# Mutating a minibinder against a helix-turn-helix regulator

The target, a helix-turn-helix transcriptional regulator from Enterobacterales, presented a chemically mixed site. A loop and the start of a helix exposed backbone and hydroxyl groups, flanked by basic and hydrophobic side chains. A binder had to cover this surface while replacing the hydrogen bonds that its polar groups would otherwise make with water.

Target sequence (possibly one domain of the protein): MNRTRIDKNIFSSREAEIFYWCSIGKTYPEIAIIFNISVSTVKFHMGNIVKKMGVNNAKHAISLGIELKLFSACQREKRILFYDKSIG

Starting 92-residue binder: SLEEEIREELSEIYSMEKQGFNFFVKLVKKEGKKAVKKYSKYIKKLKSYLKQMKKYLNSGDFKKFLKTQKKFKKLLDKAFNLLEEDFGLNFN

Folding the sequences together gives this model.
Amino acid sequence: MNRTRIDKNIFSSREAEIFYWCSIGKTYPEIAIIFNISVSTVKFHMGNIVKKMGVNNAKHAISLGIELKLFSACQREKRILFYDKSIG
Amino acid sequence: SLEEEIREELSEIYSMEKQGFNFFVKLVKKEGKKAVKKYSKYIKKLKSYLKQMKKYLNSGDFKKFLKTQKKFKKLLDKAFNLLEEDFGLNFN
């Protein structure tokens, strides 16, 4: 995929959320806690993101995402709040 | 409703974890028959946990869903790490 076709719409909603947390420096174990999933499942989804962006690793994917202005600072904090409150 | 929000969130967790499990199975099969034999007990147990999680999700027993999902996460990460070590895979 060339860079001119990369936008937020190539990711599922969950992929975009995982990508965001990764972009602000969260480790895969931290992301796993945020989503209450296995670290292995985080690795799978980040692998899909890397592939969709046409790059070789997560670090490059993040750099490209920043260059293309793909990230928003506030969305995931709302979801974490609702999740924590809902589960108790 | 709060119950509907919880069910929806747990359904998303289940869907994501099932995808991670399916990826694990695909990797094991790619490595061949010896890998399938070595990891078969992990695959069977993980599949059993997923069936239990789906059952609890459908019945609304969210506490049992979360208890089972905790066991699933621990076992999947253990099995996945062993597979990475056995075959020199890197997913970082």

All complexes were modeled, and every binding outcome was a prediction drawn from them rather than a measurement. The binder faced the target mainly with helices 1 and 3. At each step, a script mutated the best binder so far, called the reference, which was initially the starting design.

## 1. E17G and F91Q

Binder E17, in helix 1, lay against target I37 and S38 and hydrogen-bonded to S38, including its backbone, and T41. Binder F91, in the terminal loop, rested on target K43. The predicted effect of the pair was strongly unfavorable for binding.

No reliable pose emerged. Glycine removes the hydrogen-bonding carboxylate and destabilizes helices, a plausible cause, although F91Q may have contributed.

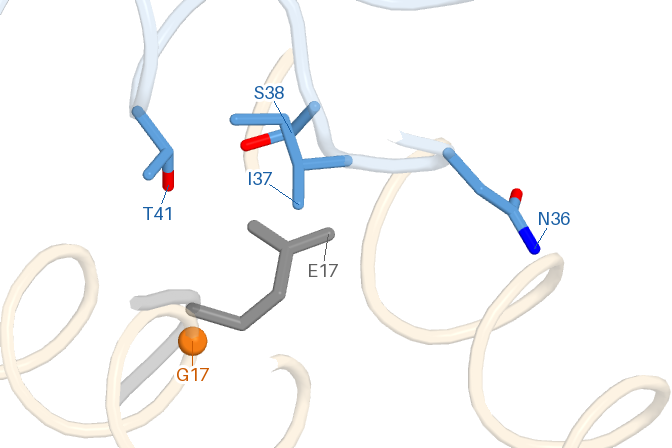
E17G overlaid on the reference pose near target N36, I37, S38 and T41, with the old side chain gray, the new one orange and target residues blue. Each close-up shows one of several predicted models, with close polar atoms joined by dashes; a bond that most other predictions lack is treated as absent in the text.

## 2. E12N and F91H

Binder E12, in helix 1, formed a salt bridge with target R14, while F91 contacted target K43. The pair was likely a major setback.

N12 still touched R14 but without the salt bridge, and H91 only grazed K43. Lost charge pairing or poorer cover for the lysine's hydrocarbon stem could have been responsible.

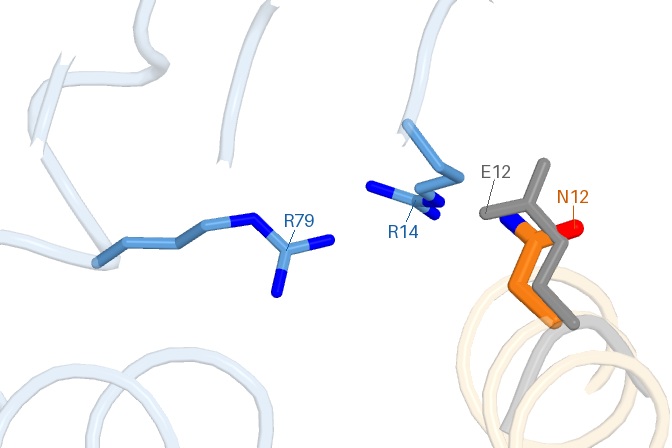
E12N with target R14 and R79.

## 3. E9K and L76K

Binder E9, in helix 1, paired with target R14 and touched Y83; binder L76, in helix 3, lay against target S40. Once both became lysine, the predicted interaction was severely undermined.

The complex could not be modeled with confidence. Added positive charge may have been repelled by the basic site, particularly where E9 had faced R14.

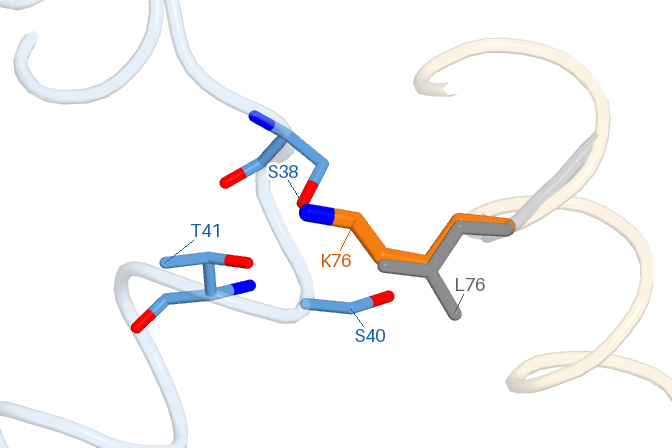
L76K overlaid on the reference pose near target S38, S40 and T41.

## 4. I6V and D77Q

Binder I6, in helix 1, brushed target I87. Binder D77, in helix 3, sat against target S38 and V39 and hydrogen-bonded to the V39 and S40 backbone and the S40 side chain. After these mutations, the binder was predicted to hold on more loosely than the reference.

It adopted a different pose, with Q77 skimming target E67, L68 and K69, and V6 making no steady contact. Aspartate suits the exposed backbone NH groups at the start of a helix, and the longer, neutral glutamine probably could not substitute.

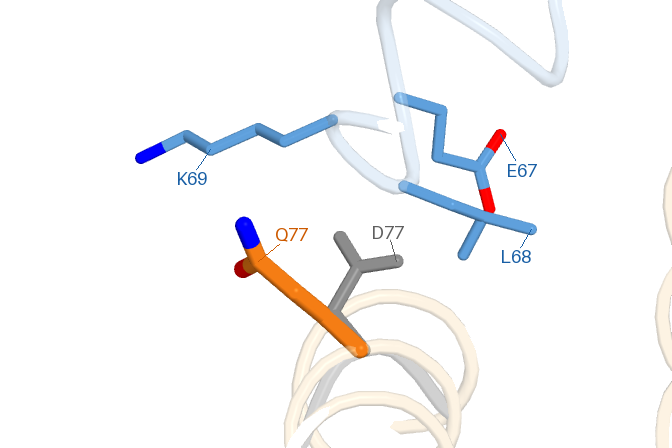
D77Q near target E67, L68 and K69, with the old binder overlaid on the new pose.

## 5. L10V and D77N

Binder L10, in helix 1, had marginal contact with target I87, while D77 bonded to target V39 and S40. The computed effect on binding was highly unfavorable.

No dependable pose was found. Asparagine has nearly the shape of aspartate, so the result suggested a need for the charged carboxylate, though D77N was not tested alone.

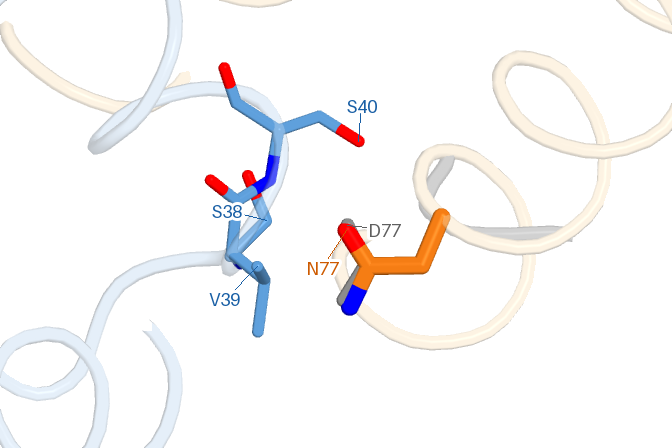
D77N overlaid on the reference pose near target S38, V39 and S40.

## 6. M16D and K73A

Binder M16, in helix 1, lay against target R14 and I37. Binder K73, in helix 3, hydrogen-bonded to target N36 and touched I37 and S38. The pair was a predicted improvement, and the variant became the reference.

D16 kept the methionine's neighbors and added a salt bridge to R14 and a hydrogen bond to target H45, while A73 touched only S38. Binder E9 lost its salt bridge to R14, and E12 drew away from that arginine. A short polar residue may have suited position 16 better, and removing the lysine may have eased crowding or repulsion; the contributions were not separated.

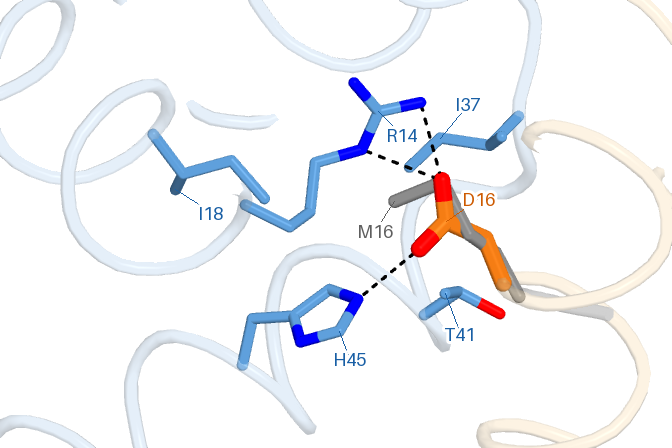
M16D with target R14, I18, I37, T41 and H45.

## 7. E9R and E84Q

Binder E9 now only skimmed target R79 and I80, while binder E84, in helix 3, formed a salt bridge with target K43. Once these mutations were made, the modeled interaction was undermined.

R9 had no steady contact, and Q84 barely reached K43. The broken salt bridge was a likely cause, although an arginine near target R79 could also have been unfavorable.

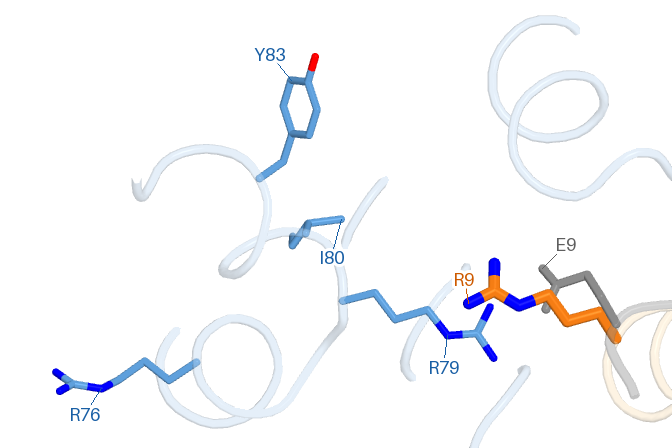
E9R with target R76, R79, I80 and Y83.

## 8. E12I and D16Y

Binder E12 lightly touched target R14, while D16 paired with R14, contacted I37 and bonded to H45. After the mutations, the binder was expected to hold on far more loosely than the reference.

I12 remained marginal. Y16 lay against R14 and H45 but lost the salt bridge, the hydrogen bond and the I37 contact. The bulky ring probably fitted this polar spot poorly.

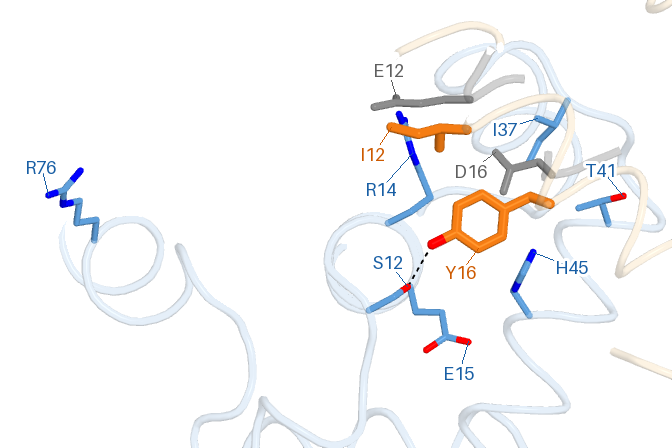
D16Y and E12I with target R14, I37, T41 and H45.

## 9. F23Q and D77I

Binder F23, in helix 1, rested against target F44, and D77 bonded to target V39 and S40. The predicted effect was very unfavorable for binding.

The model gave no trustworthy pose. Isoleucine cannot accept hydrogen bonds, and glutamine gives up the aromatic pairing with F44; either loss could have mattered.

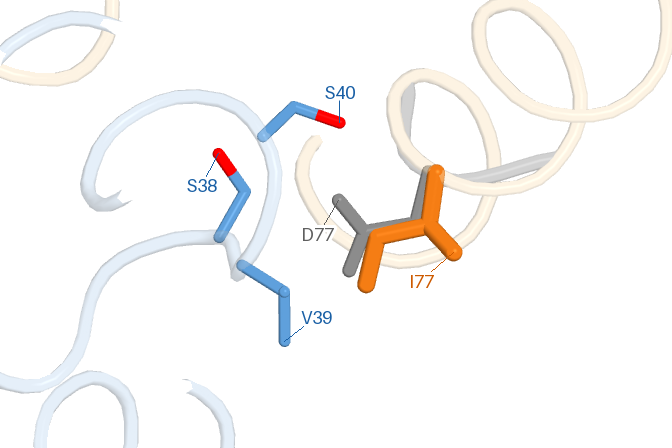
D77I overlaid on the reference pose near target S38, V39 and S40.

## 10. E9Q and D16N

Binder E9 grazed target R79 and I80, and D16 engaged target R14, I37 and H45. The pair was likely a wash, and the reference was kept.

Q9 made no steady contact. N16 lost the salt bridge and the I37 contact but still touched R14 and bonded to H45. Compact size and hydrogen bonding therefore appeared more important than charge at position 16.

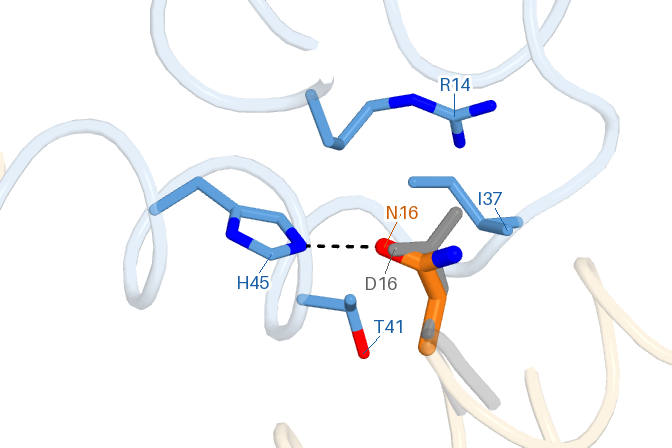
D16N with target R14, I37, T41 and H45.

## 11. A73G and D77S

Binder A73 touched target S38, beside the hydrogen bonds from D77 to target V39 and S40. Once both were shortened, the predicted interaction was greatly undermined.

No pose was assigned with confidence. Serine probably lacked the reach and charge to replace aspartate, and glycine may also have loosened helix 3.

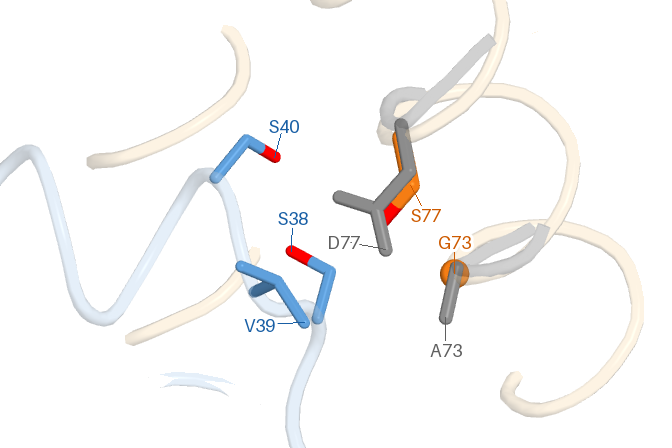
D77S and A73G with target S38, V39 and S40.

## 12. Q19V and D77L

Binder Q19, in helix 1, lay against target F44, while D77 bonded to target V39 and S40. After these mutations, the modeled binder held on much more loosely than the reference.

The pose was again unresolved. Leucine branches like aspartate but would leave the target's NH groups without a partner. Q19V may have added to the loss.

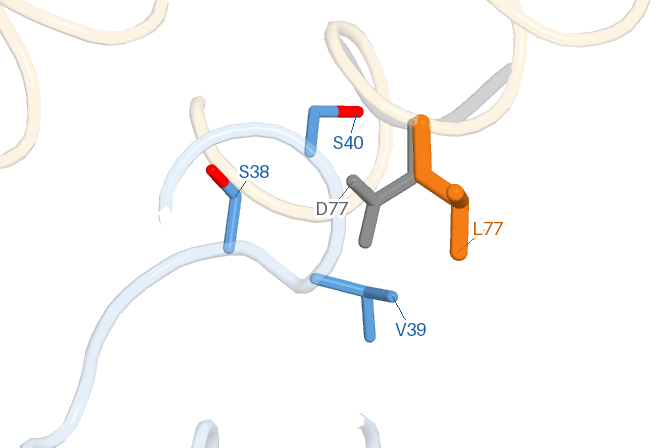
D77L overlaid on the reference pose near target S38, V39 and S40.

## 13. E84D and F91M

Binder E84 and F91 both engaged target K43, through a salt bridge and side-chain packing respectively. The computed effect was unfavorable for binding.

D84 had no steady contact, M91 only brushed K43, and binder D77 lost its packing against target S38. Aspartate retained the charge but seemed too short to reach the lysine, and methionine may have covered it less well than the ring.

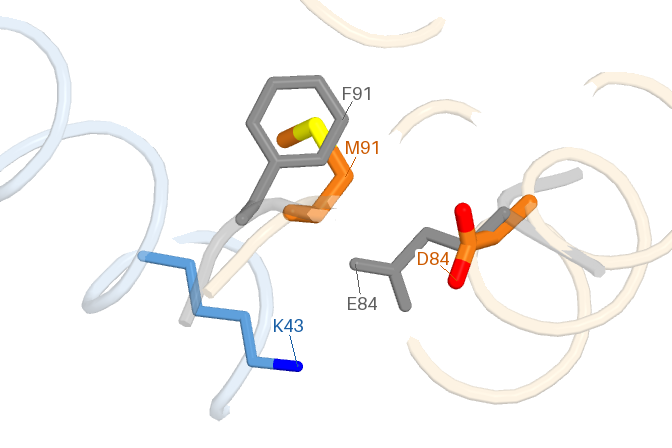
F91M and E84D with target K43.

## 14. L10V and Q69V

Binder L10 had no steady target contact, and binder Q69, in helix 3, hydrogen-bonded to the backbone of target N36. The pair was predicted to be a wash and was not retained.

V10 grazed target L81, and V69 barely reached N36, suggesting that the hydrogen bond was dispensable. The tolerance of L10V here also pointed to D77N as the main problem in step 5.

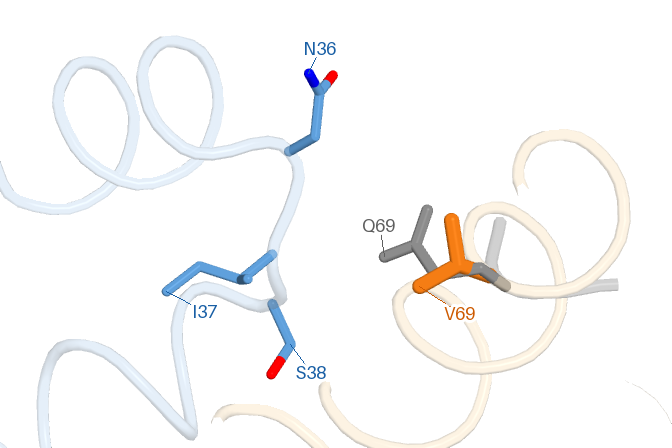
Q69V with target N36, I37 and S38.

## 15. Q19V and N92F

Binder Q19 contacted target F44, and the terminal binder residue N92 skimmed target Y28 and K43. Once the mutations were made, the predicted interaction was sharply undermined.

V19 still touched F44, and F92 settled against target G47, but binder F91 left K43. Binder E5 gained a salt bridge with target R79, and E9 a hydrogen bond to the target I80 backbone. These mixed changes did not explain so large a loss, although displacement of F91 or valine's poor helix propensity may have contributed.

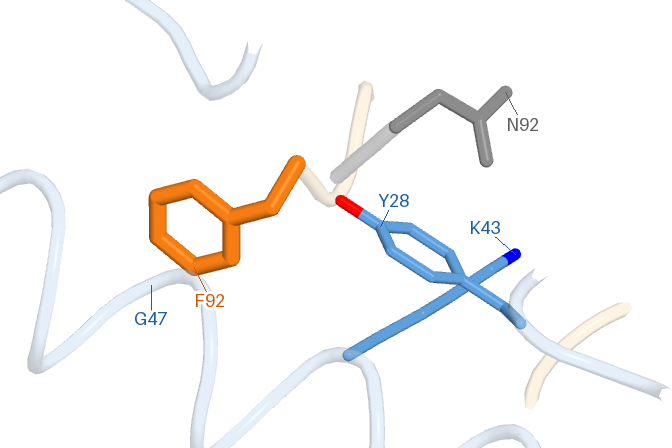
N92F with target Y28, K43 and G47.

## 16. L10W and L76Q

Binder L10 lacked a steady partner, while L76 lay against target S40. After these mutations, the binder was expected to hold on about as tightly as the reference, which remained in place.

W10 also found no steady contact, and Q76 lightly touched target S38 and S40. Position 76 apparently tolerated a neutral polar side chain.

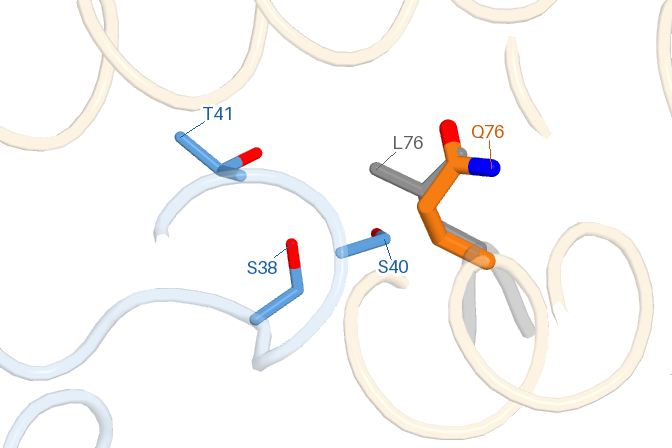
L76Q with target S38, S40 and T41.

## 17. E9Q and E12V

Binder E9 brushed target R79 and I80, and E12 brushed target R14. The predicted effect was neutral for binding, and neither mutation was kept.

Q9 skimmed target I80, L81 and F82, and V12 stayed at the edge of R14. Neither acid seemed necessary in this reference, perhaps because binder D16 now paired with R14.

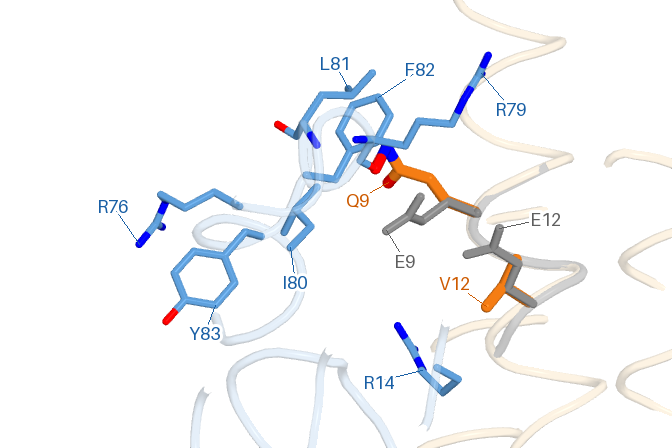
E9Q and E12V with target R14, R79, I80, L81 and F82.

## 18. Q69N and L76F

Binder Q69 bonded to the backbone of target N36, and L76 contacted target S40. The pair was likely an improvement and became the reference.

N69 preserved the hydrogen bond, F76 lay against S40, and binder F80 regained the packing against target K43 seen in the starting design. The larger ring may have filled the interface better, or the shorter amide may have held its bond with less flexibility. Neither mutation was tested alone.

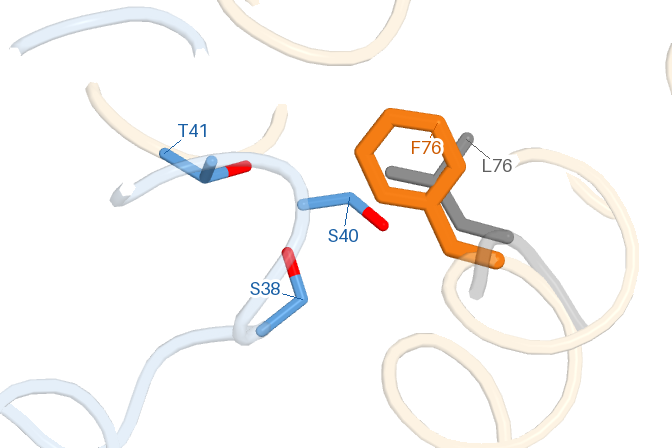
L76F with target S38, S40 and T41.

## Final design and requirements of the site

The best design came from step 18 and carried M16D, Q69N, K73A and L76F. It was predicted to bind far better than the starting design, with a confidently modeled interface.

Final sequence: SLEEEIREELSEIYSDEKQGFNFFVKLVKKEGKKAVKKYSKYIKKLKSYLKQMKKYLNSGDFKKFLKTNKKFAKLFDKAFNLLEEDFGLNFN

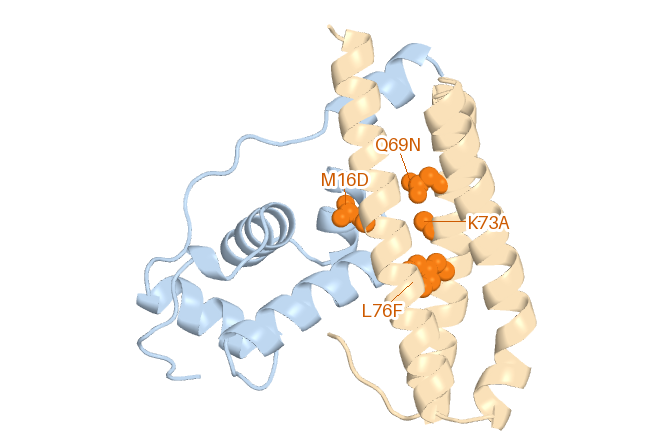
The final complex, with the target pale blue, the binder pale orange and side chains that differ from the start shown as orange spheres.

Because mutations were paired, individual preferences remained inferences. The predictions most consistently favored aspartate at binder position 77, bonding to target V39 and S40; every variant that replaced it lost or changed the pose. They also supported E17 against target S38 and T41, and a short polar residue, aspartate or asparagine, at position 16 beside target R14 and H45.

Target K43 appeared best served by the reach and charge of binder E84, together with packing from F80 and F91. Binder Q19 and F23 covered target F44 and were best left unchanged. Small A73 and aromatic F76 fitted beside target S38 and S40, while binder positions 10 and 69 were more permissive, as were 9 and 12 once D16 was present.

The predictions argued against added positive charge near this basic site, a bulky ring at position 16, glycine in the contact helices, and shortening or neutralizing the acids at positions 17, 77 and 84.